A leucine with a glutamate close on either side sits in the strand that this nanobody engages on its target, a DUF503 domain-containing protein from a Clostridiales bacterium. A neighbouring helix completes the site. All structures and binding effects described here are computed predictions rather than measurements.

Target sequence: MRHRSGGLPGREGGGRDRGLHRGGGPGLIVGTCLLRLHLSEARSLKDKRQVVTSLMTRLRTRFGVSVAELDEQETWQLATLGVACVSASETVCRRLLDNLVAWTERAGPFEVLEASIEIR

Starting nanobody: EVQLVESGGGLVQPGGSLRLSCAASGFTLSDYQMAWFRQAPGKEREGVSGILSRAGLTYYADSVKGRFTISSDNAKNTVYLQMNSLRPEDTAVYYCARGDRPYYYSRDPSKLDYWGKGTLVTVSS

In silico complex, binder last:
Amino acid sequence: MRHRSGGLPGREGGGRDRGLHRGGGPGLIVGTCLLRLHLSEARSLKDKRQVVTSLMTRLRTRFGVSVAELDEQETWQLATLGVACVSASETVCRRLLDNLVAWTERAGPFEVLEASIEIR
Amino acid sequence: EVQLVESGGGLVQPGGSLRLSCAASGFTLSDYQMAWFRQAPGKEREGVSGILSRAGLTYYADSVKGRFTISSDNAKNTVYLQMNSLRPEDTAVYYCARGDRPYYYSRDPSKLDYWGKGTLVTVSS
């Protein structure tokens, strides 16, 4: 195996506010999280709808976040969720989203296949 | 600079145990997904186990479940692979790898972009 020598010394995180300039004015931080889930016990689109609807409600109630189901409506074994929160503090957003991911992994019969936290 | 240094490999008899260590420098280990891969002679590299400690996420290849345990010590910036009940088919060079960006987790191995030089594990009677 060779190390990835990417001629990519810079960052690639979603092509966003890297570098010297921060977005937004003082006191407005938006945190986002993309979750891709494998729904290990879903056996139909009806099962998926019930599991995902319940999970989204629990995320809103427990963490006070905005959440929406994104792609993959045709496949009941998979779900993609988008999550957003706002705060005056980057650290608060990261902690909230870290806790949200940890809680999601424990909350039901699903596996986290992908998780991406970004601060905007 | 990012560096990953594996250690703990060696020769062991079937049924034995080894603990591999991966000492990380140049980044905060708990911010990144870390994983172990292995490559036996003449075979493709395969995933063994991974961890994202901030979210409490771990995974294991089916061939090692129940025998191997991944863990991390964030204060020492080190990830470990405890290998028990070793078999001859576990013989391989074991590599530590880091995810391509912080706060990101994926089971897709193409998302790992920093690799150590590996440590050889030989299981032989």
């Amino acid at each position: 195996m060779r190390h990835r020598s990417g001629g990519l010394p810079g960052r690639e995180g979603g092509g966003r506010d890297r570098g010297l300039h921060r977005g937004g004015g003082p006191g407005l931080i938006v945190g986002t999280c993309l979750l891709r889930l494998h729904l290990s016990e879903a056996r139909s689109l009806k099962d998926k709808r019930q599991v995902v609807t319940s999970l989204m409600t629990r995320l809103r109630t427990r963490f006070g976040v905005s959440v929406a189901e994104l792609d993959e409506q045709e496949t009941w074994q998979l779900a993609t969720l988008g999550v957003a929160c706002v705060s005056a503090s980057e650290t608060v957003c990261r902690r909230l989203l870290d806790n949200l991911v940890a809680w999601t992994e424990r909350a039901g019969p699903f596996e986290v296949l992908e998780a991406s936290i970004e601060i905007r | 600079e990012v560096q990953l240094v594996e250690s703990g490999g060696g020769l062991v008899q079937p049924g034995g145990s080894l603990r591999l260590s991966c000492a990380a420098s140049g980044f905060t280990l708990s911010d990144y997904q870390m994983a172990w891969f292995r490559q036996a002679p003449g075979k493709e590299r395969e995933g063994v186990s991974g961890i994202l400690s901030r979210a409490g996420l771990t995974y294991y290849a089916d061939s090692v479940k129940g025998r191997f345990t991944i863990s991390s010590d964030n204060a020492k910036n080190t990830v470990y692979l405890q290998m028990n009940s070793l078999r001859p088919e576990d013989t391989a060079v074991y590599y530590c790898a880091r995810g391509d960006r912080p706060y990101y987790y994926s089971r897709d191995p193409s998302k790992l972009d920093y690799w150590g030089k590996g440590t050889l594990v030989t299981v032989s009677s």

Numbering is sequential along each chain and follows no antibody scheme. At the start, the binder's CDR3 runs along the target strand, with Y103, Y105 and R107 making backbone hydrogen bonds to target I117, A115 and L113, respectively. CDR2 residues R54, A55 and L57 rest against D98, V101 and E105 of the target helix. Each variant is built on, and compared with, the best design so far, called the reference.

## Variant 1: Y105->K

Y105->K in CDR3 is predicted to weaken binding greatly. In the reference, the tyrosine lies against target V112, L113 and E114 while its backbone pairs with A115. The lysine variant cannot be placed reliably on the target, so its contacts are unknown. A positive charge might seem suited to this acidic strand, but a flexible lysine probably cannot supply the broad packing surface of the ring.

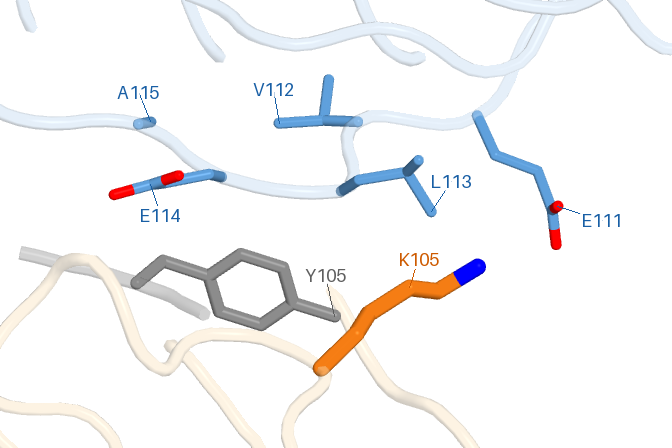
Y105->K is laid onto the reference pose near target E111, V112, L113, E114 and A115, with the old side chain gray, the new one orange and target residues blue. Throughout, dashed lines are the polar contacts of just the one model drawn; the discussion ignores those that don't recur across predictions.

## Variant 2: Y103->N + Y105->L + S106->N

With Y103->N + Y105->L + S106->N, all in CDR3, the modelled interface deteriorates sharply. Binder Y103 ordinarily contacts target R94 and I117, Y105 covers the strand, and S106 only grazes target L113 and E114. No dependable pose emerges for the variant. Lost aromatic surface is a plausible cause, though the replacements cannot be judged separately.

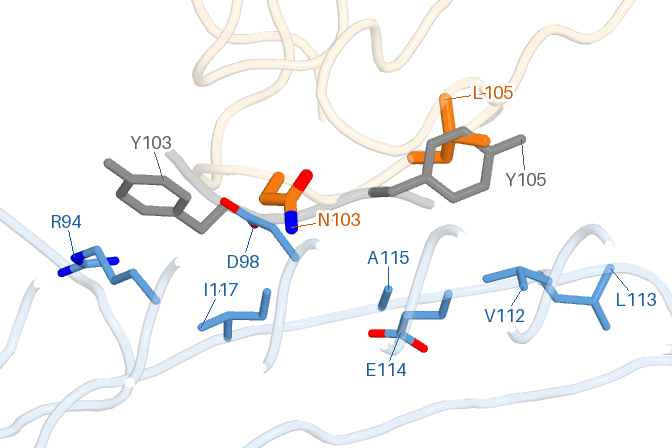
Y105->L and Y103->N are overlaid on the reference pose with target R94, D98, V112, L113, E114, A115 and I117.

## Variant 3: Y105->T

The Y105->T variant is predicted to bind much more weakly. The tyrosine's contacts with target V112, L113 and E114 give way to an uncertain placement. Threonine generally suits strands and could in principle keep the backbone bond to target A115, so the result suggests that the tyrosine side chain itself matters.

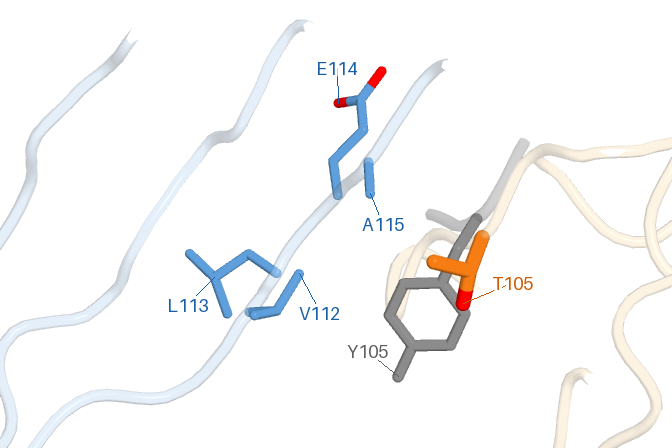
Y105->T is shown with target V112, L113, E114 and A115.

## Variant 4: S106->I

S106->I makes the modelled interaction much weaker, and the starting design remains the reference. The serine sits at the edge of contact with target L113 and E114, where a hydrophobic group might be expected to reach the leucine. Instead, the complex has no well-defined arrangement. A bulky, branched side chain may fit poorly between the binder residues that pair with the strand.

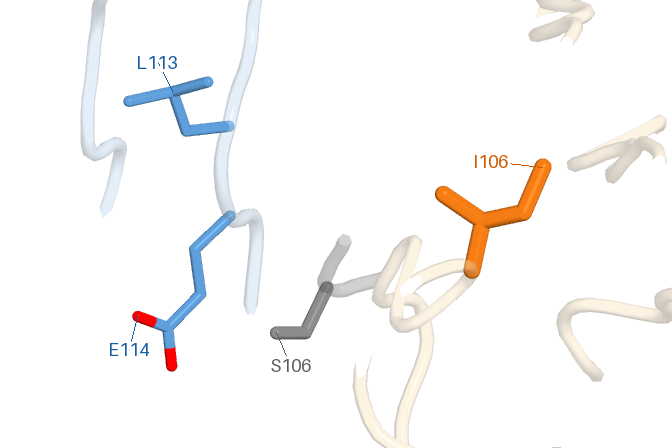
S106->I is superimposed on the reference pose beside target L113 and E114.

## Variant 5: P102->E + Y103->T + R107->K

Together, the CDR3 replacements P102->E + Y103->T + R107->K are predicted to strengthen binding, and this variant becomes the reference. Binder K107 keeps the arginine's salt bridge to target E111 and its backbone bond to L113. It no longer packs against that leucine, but adds a salt bridge to target E105, linking strand and helix.

Binder T103 gives up the tyrosine's contacts with target R94 and I117, including the backbone bond, and only brushes A115. Binder position 102 makes no lasting contact before or after. Elsewhere, binder Y105 gains a hydrogen bond to target E105, binder L57 meets target A102, and binder S106 settles against target E114. These gains plausibly outweigh the losses, but this comparison cannot credit any single replacement.

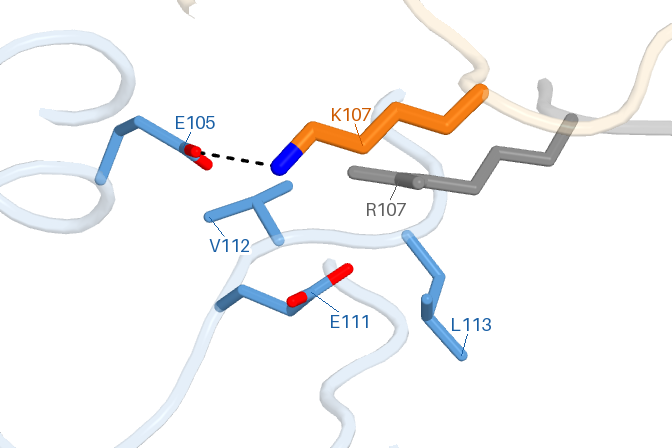
R107->K is shown with target E105, E111, V112 and L113.

## Variant 6: A55->P + Y59->H + S106->D

The modelled interface deteriorates greatly with A55->P + Y59->H + S106->D. In the reference, CDR2 residue A55 rests on target D98 and Y59 skims target E105, while CDR3 residue S106 touches target E114. The variant has no trustworthy pose. Aspartate could be repelled by that last glutamate, and proline could distort CDR2, but their effects are not isolated.

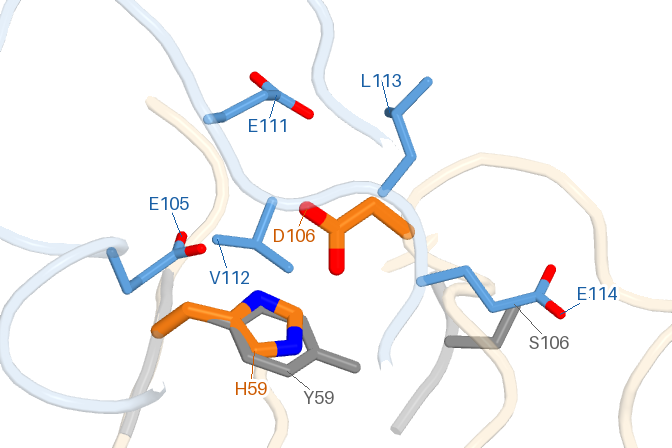
S106->D and Y59->H are laid onto the reference pose with target E105, E111, V112, L113 and E114.

## Variant 7: K107->R

K107->R, which restores the starting residue, is predicted to weaken binding substantially. The lysine bridges target E105 and E111, whereas with arginine the binder's position becomes uncertain. Both are positive, so the lysine's compact charged tip may fit better between the glutamates. Arginine does reach target E111 in the starting design, so this preference is shown only alongside binder E102 and T103.

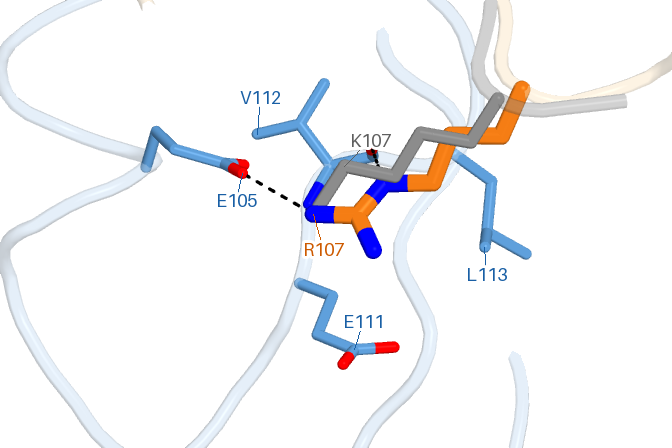
K107->R appears beside target E105, E111, V112 and L113.

## Variant 8: Y105->L

With Y105->L alone, the nanobody is predicted to bind far more weakly. The reference tyrosine now lies against target V112 and A115 and hydrogen-bonds to E105, while the leucine variant finds no convincing placement. Hydrophobic character alone appears insufficient. Like lysine and threonine, leucine lacks the combination of a flat ring and a distant hydroxyl.

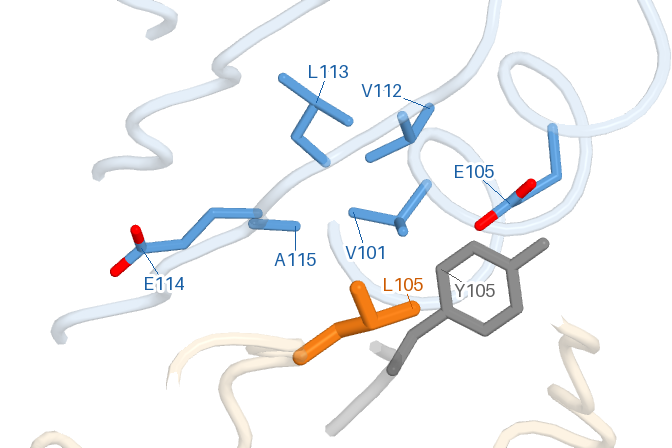
Y105->L is drawn with target V101, E105, V112, L113, E114 and A115.

## Variant 9: Y59->W

The modelled interaction gets much weaker with Y59->W in CDR2. The tyrosine makes only glancing contact with target E105, and tryptophan makes no consistent contact at all. So small a change in contacts does not explain so large an effect.

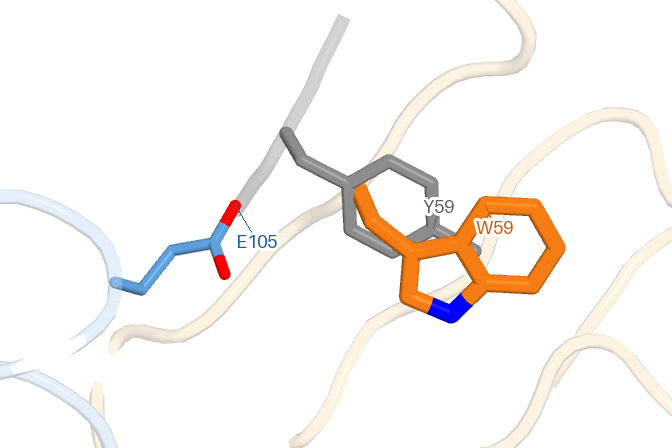
Y59->W is shown with target E105.

## Variant 10: S106->Q

S106->Q is predicted to weaken binding. Glutamine stays against target E114 and adds a hydrogen bond to it, but binder K111 loses its salt bridge to the same glutamate. The new bond may therefore come at the expense of a more valuable charge pair.

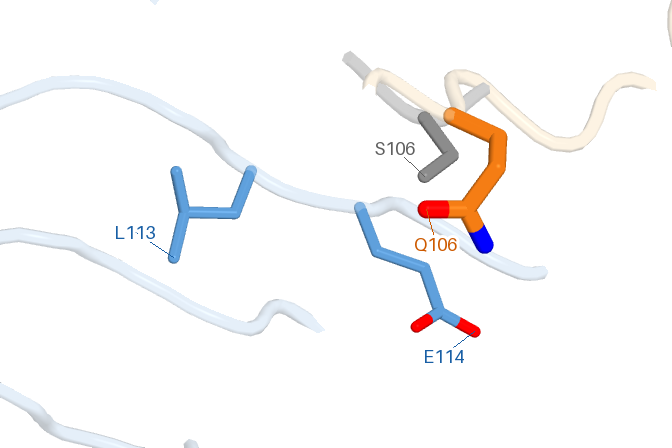
S106->Q appears with target L113 and E114.

## Variant 11: S106->V

After S106->V, the modelled interface deteriorates severely. The serine's contact with target E114 is replaced by a poorly defined complex, as with isoleucine. Both side chains branch next to the backbone, which may be especially awkward here. The milder loss with glutamine also fits a preference for a small polar residue.

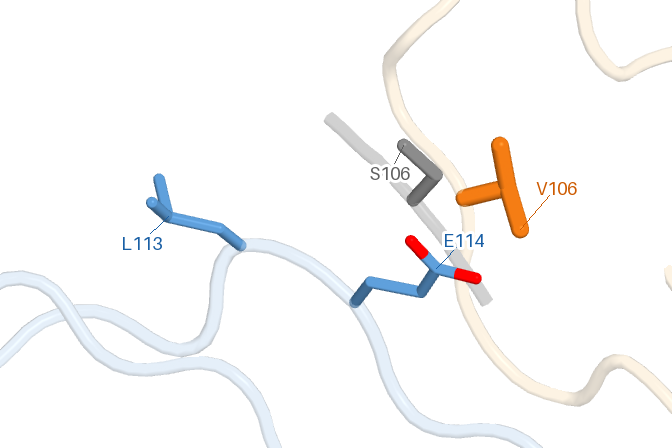
S106->V is drawn beside target L113 and E114.

## Variant 12: Y104->L

The variant carrying Y104->L in CDR3 is predicted to bind more weakly. The tyrosine leans on target S116, whereas leucine only brushes A115 and S116. Binder E102 gains a backbone bond to target I117, and target V101 gains contact with binder Y105 while losing it with binder L57. These adjustments apparently do not make up for the missing ring.

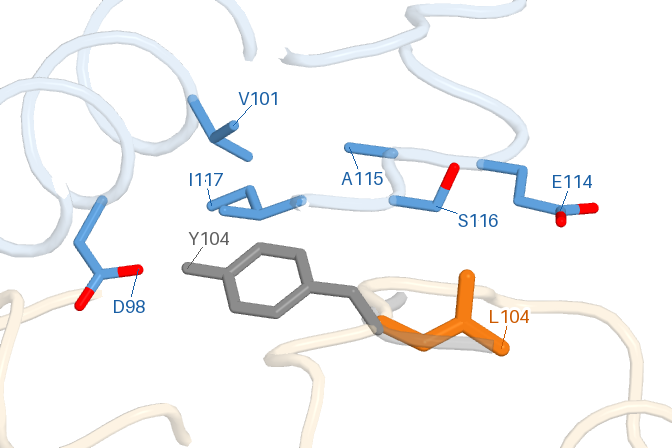
Y104->L is shown among target D98, V101, E114, A115, S116 and I117.

## Variant 13: R54->I

With R54->I in CDR2, the nanobody is predicted to bind more tightly, and the replacement is carried forward. The arginine forms a salt bridge with target D98 but also lies near the positive target R94. Isoleucine touches D98 only lightly. Relief from like-charge repulsion may be worth more than the lost salt bridge.

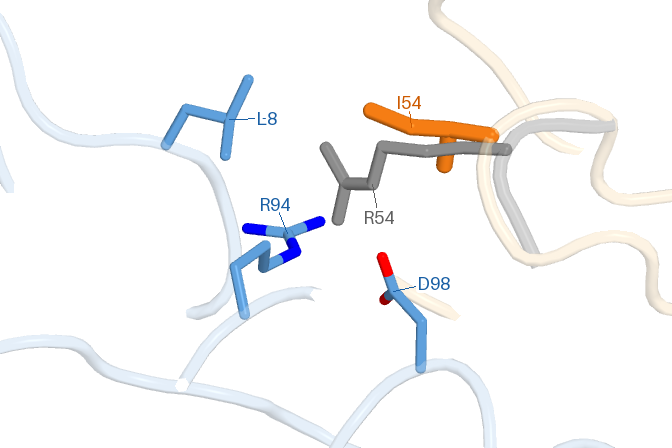
R54->I is shown with target L8, R94 and D98.

## Variant 14: L112->F

The modelled interaction gets stronger with L112->F in the binder's CDR3, making this the new reference. Neither side chain is in sustained contact with the target, so contacts do not explain the gain. Phenylalanine might support the loop's shape from within the nanobody, though that is conjecture.

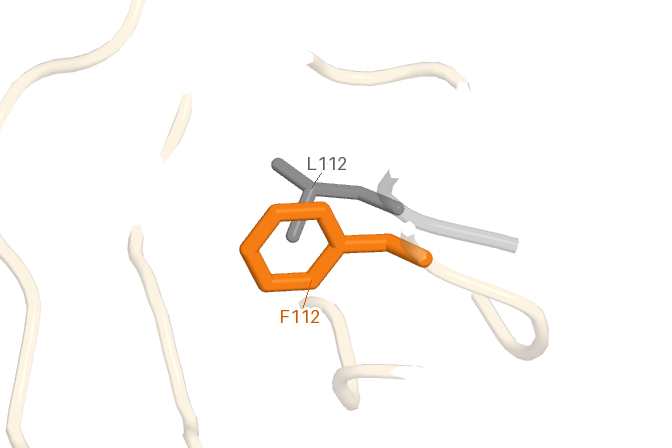
Binder L112->F is shown with no target residue close enough to be drawn.

## Variant 15: G56->K

G56->K in CDR2 leaves predicted binding about the same and is not kept. The glycine lies just within reach of target A102 and R106, and the lysine has no persistent target contact. Its side chain probably faces solvent.

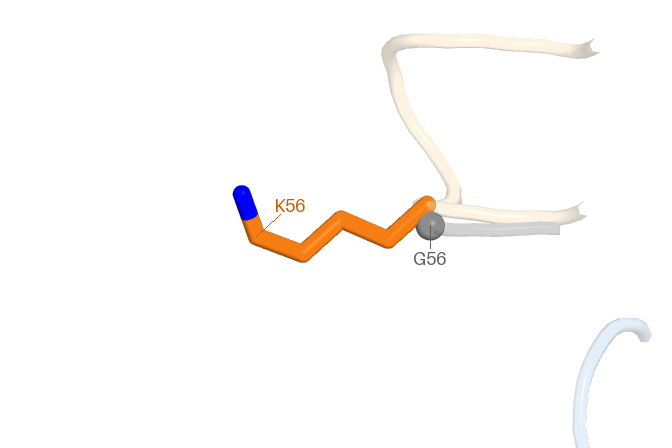
G56->K is shown without target residues, none being near enough to draw.

## The resulting design

The best design overall is variant 14, which carries R54->I + P102->E + Y103->T + R107->K + L112->F. It is predicted to bind much more tightly than the start, and its interface is modelled with confidence.

Final nanobody: EVQLVESGGGLVQPGGSLRLSCAASGFTLSDYQMAWFRQAPGKEREGVSGILSIAGLTYYADSVKGRFTISSDNAKNTVYLQMNSLRPEDTAVYYCARGDRETYYSKDPSKFDYWGKGTLVTVSS

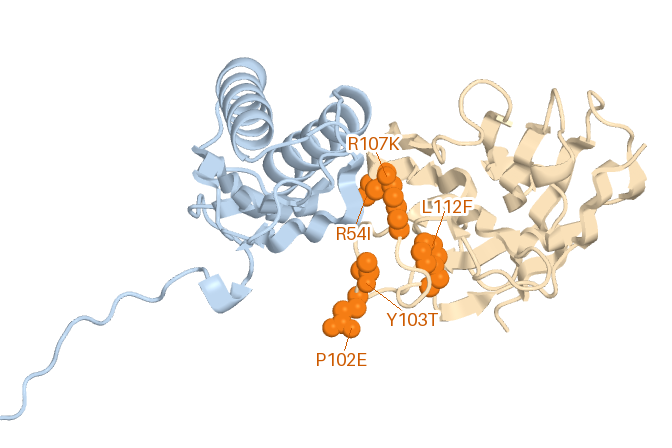
The whole final complex is shown with the target pale blue, the binder pale orange and the side chains that differ from the start as orange spheres.

## What the target wants

The predictions favor a CDR3 that pairs with the target strand through the backbones of binder positions 105 and 107, while their side chains reach the helix. Position 105 calls for tyrosine, which covers target V112 and A115 and hydrogen-bonds to E105. In the final loop, position 107 calls for lysine, bridging target E105 and E111. A small serine at binder 106 lies against target E114 and leaves its salt bridge with binder K111 intact. Tyrosine is also preferred at binder 104, where it finally hydrogen-bonds to target D98 and contacts V101, A115 and I117.

On the helix, binder A55, L57 and Y59 cover the stretch from target D98 to E105. The predictions favor uncharged isoleucine over arginine at binder 54, near target R94, and phenylalanine at binder 112, outside the contact surface. They argue against lysine, threonine or leucine at binder 105, larger or branched residues at 106, leucine at 104, tryptophan at 59, and a return to arginine at 107.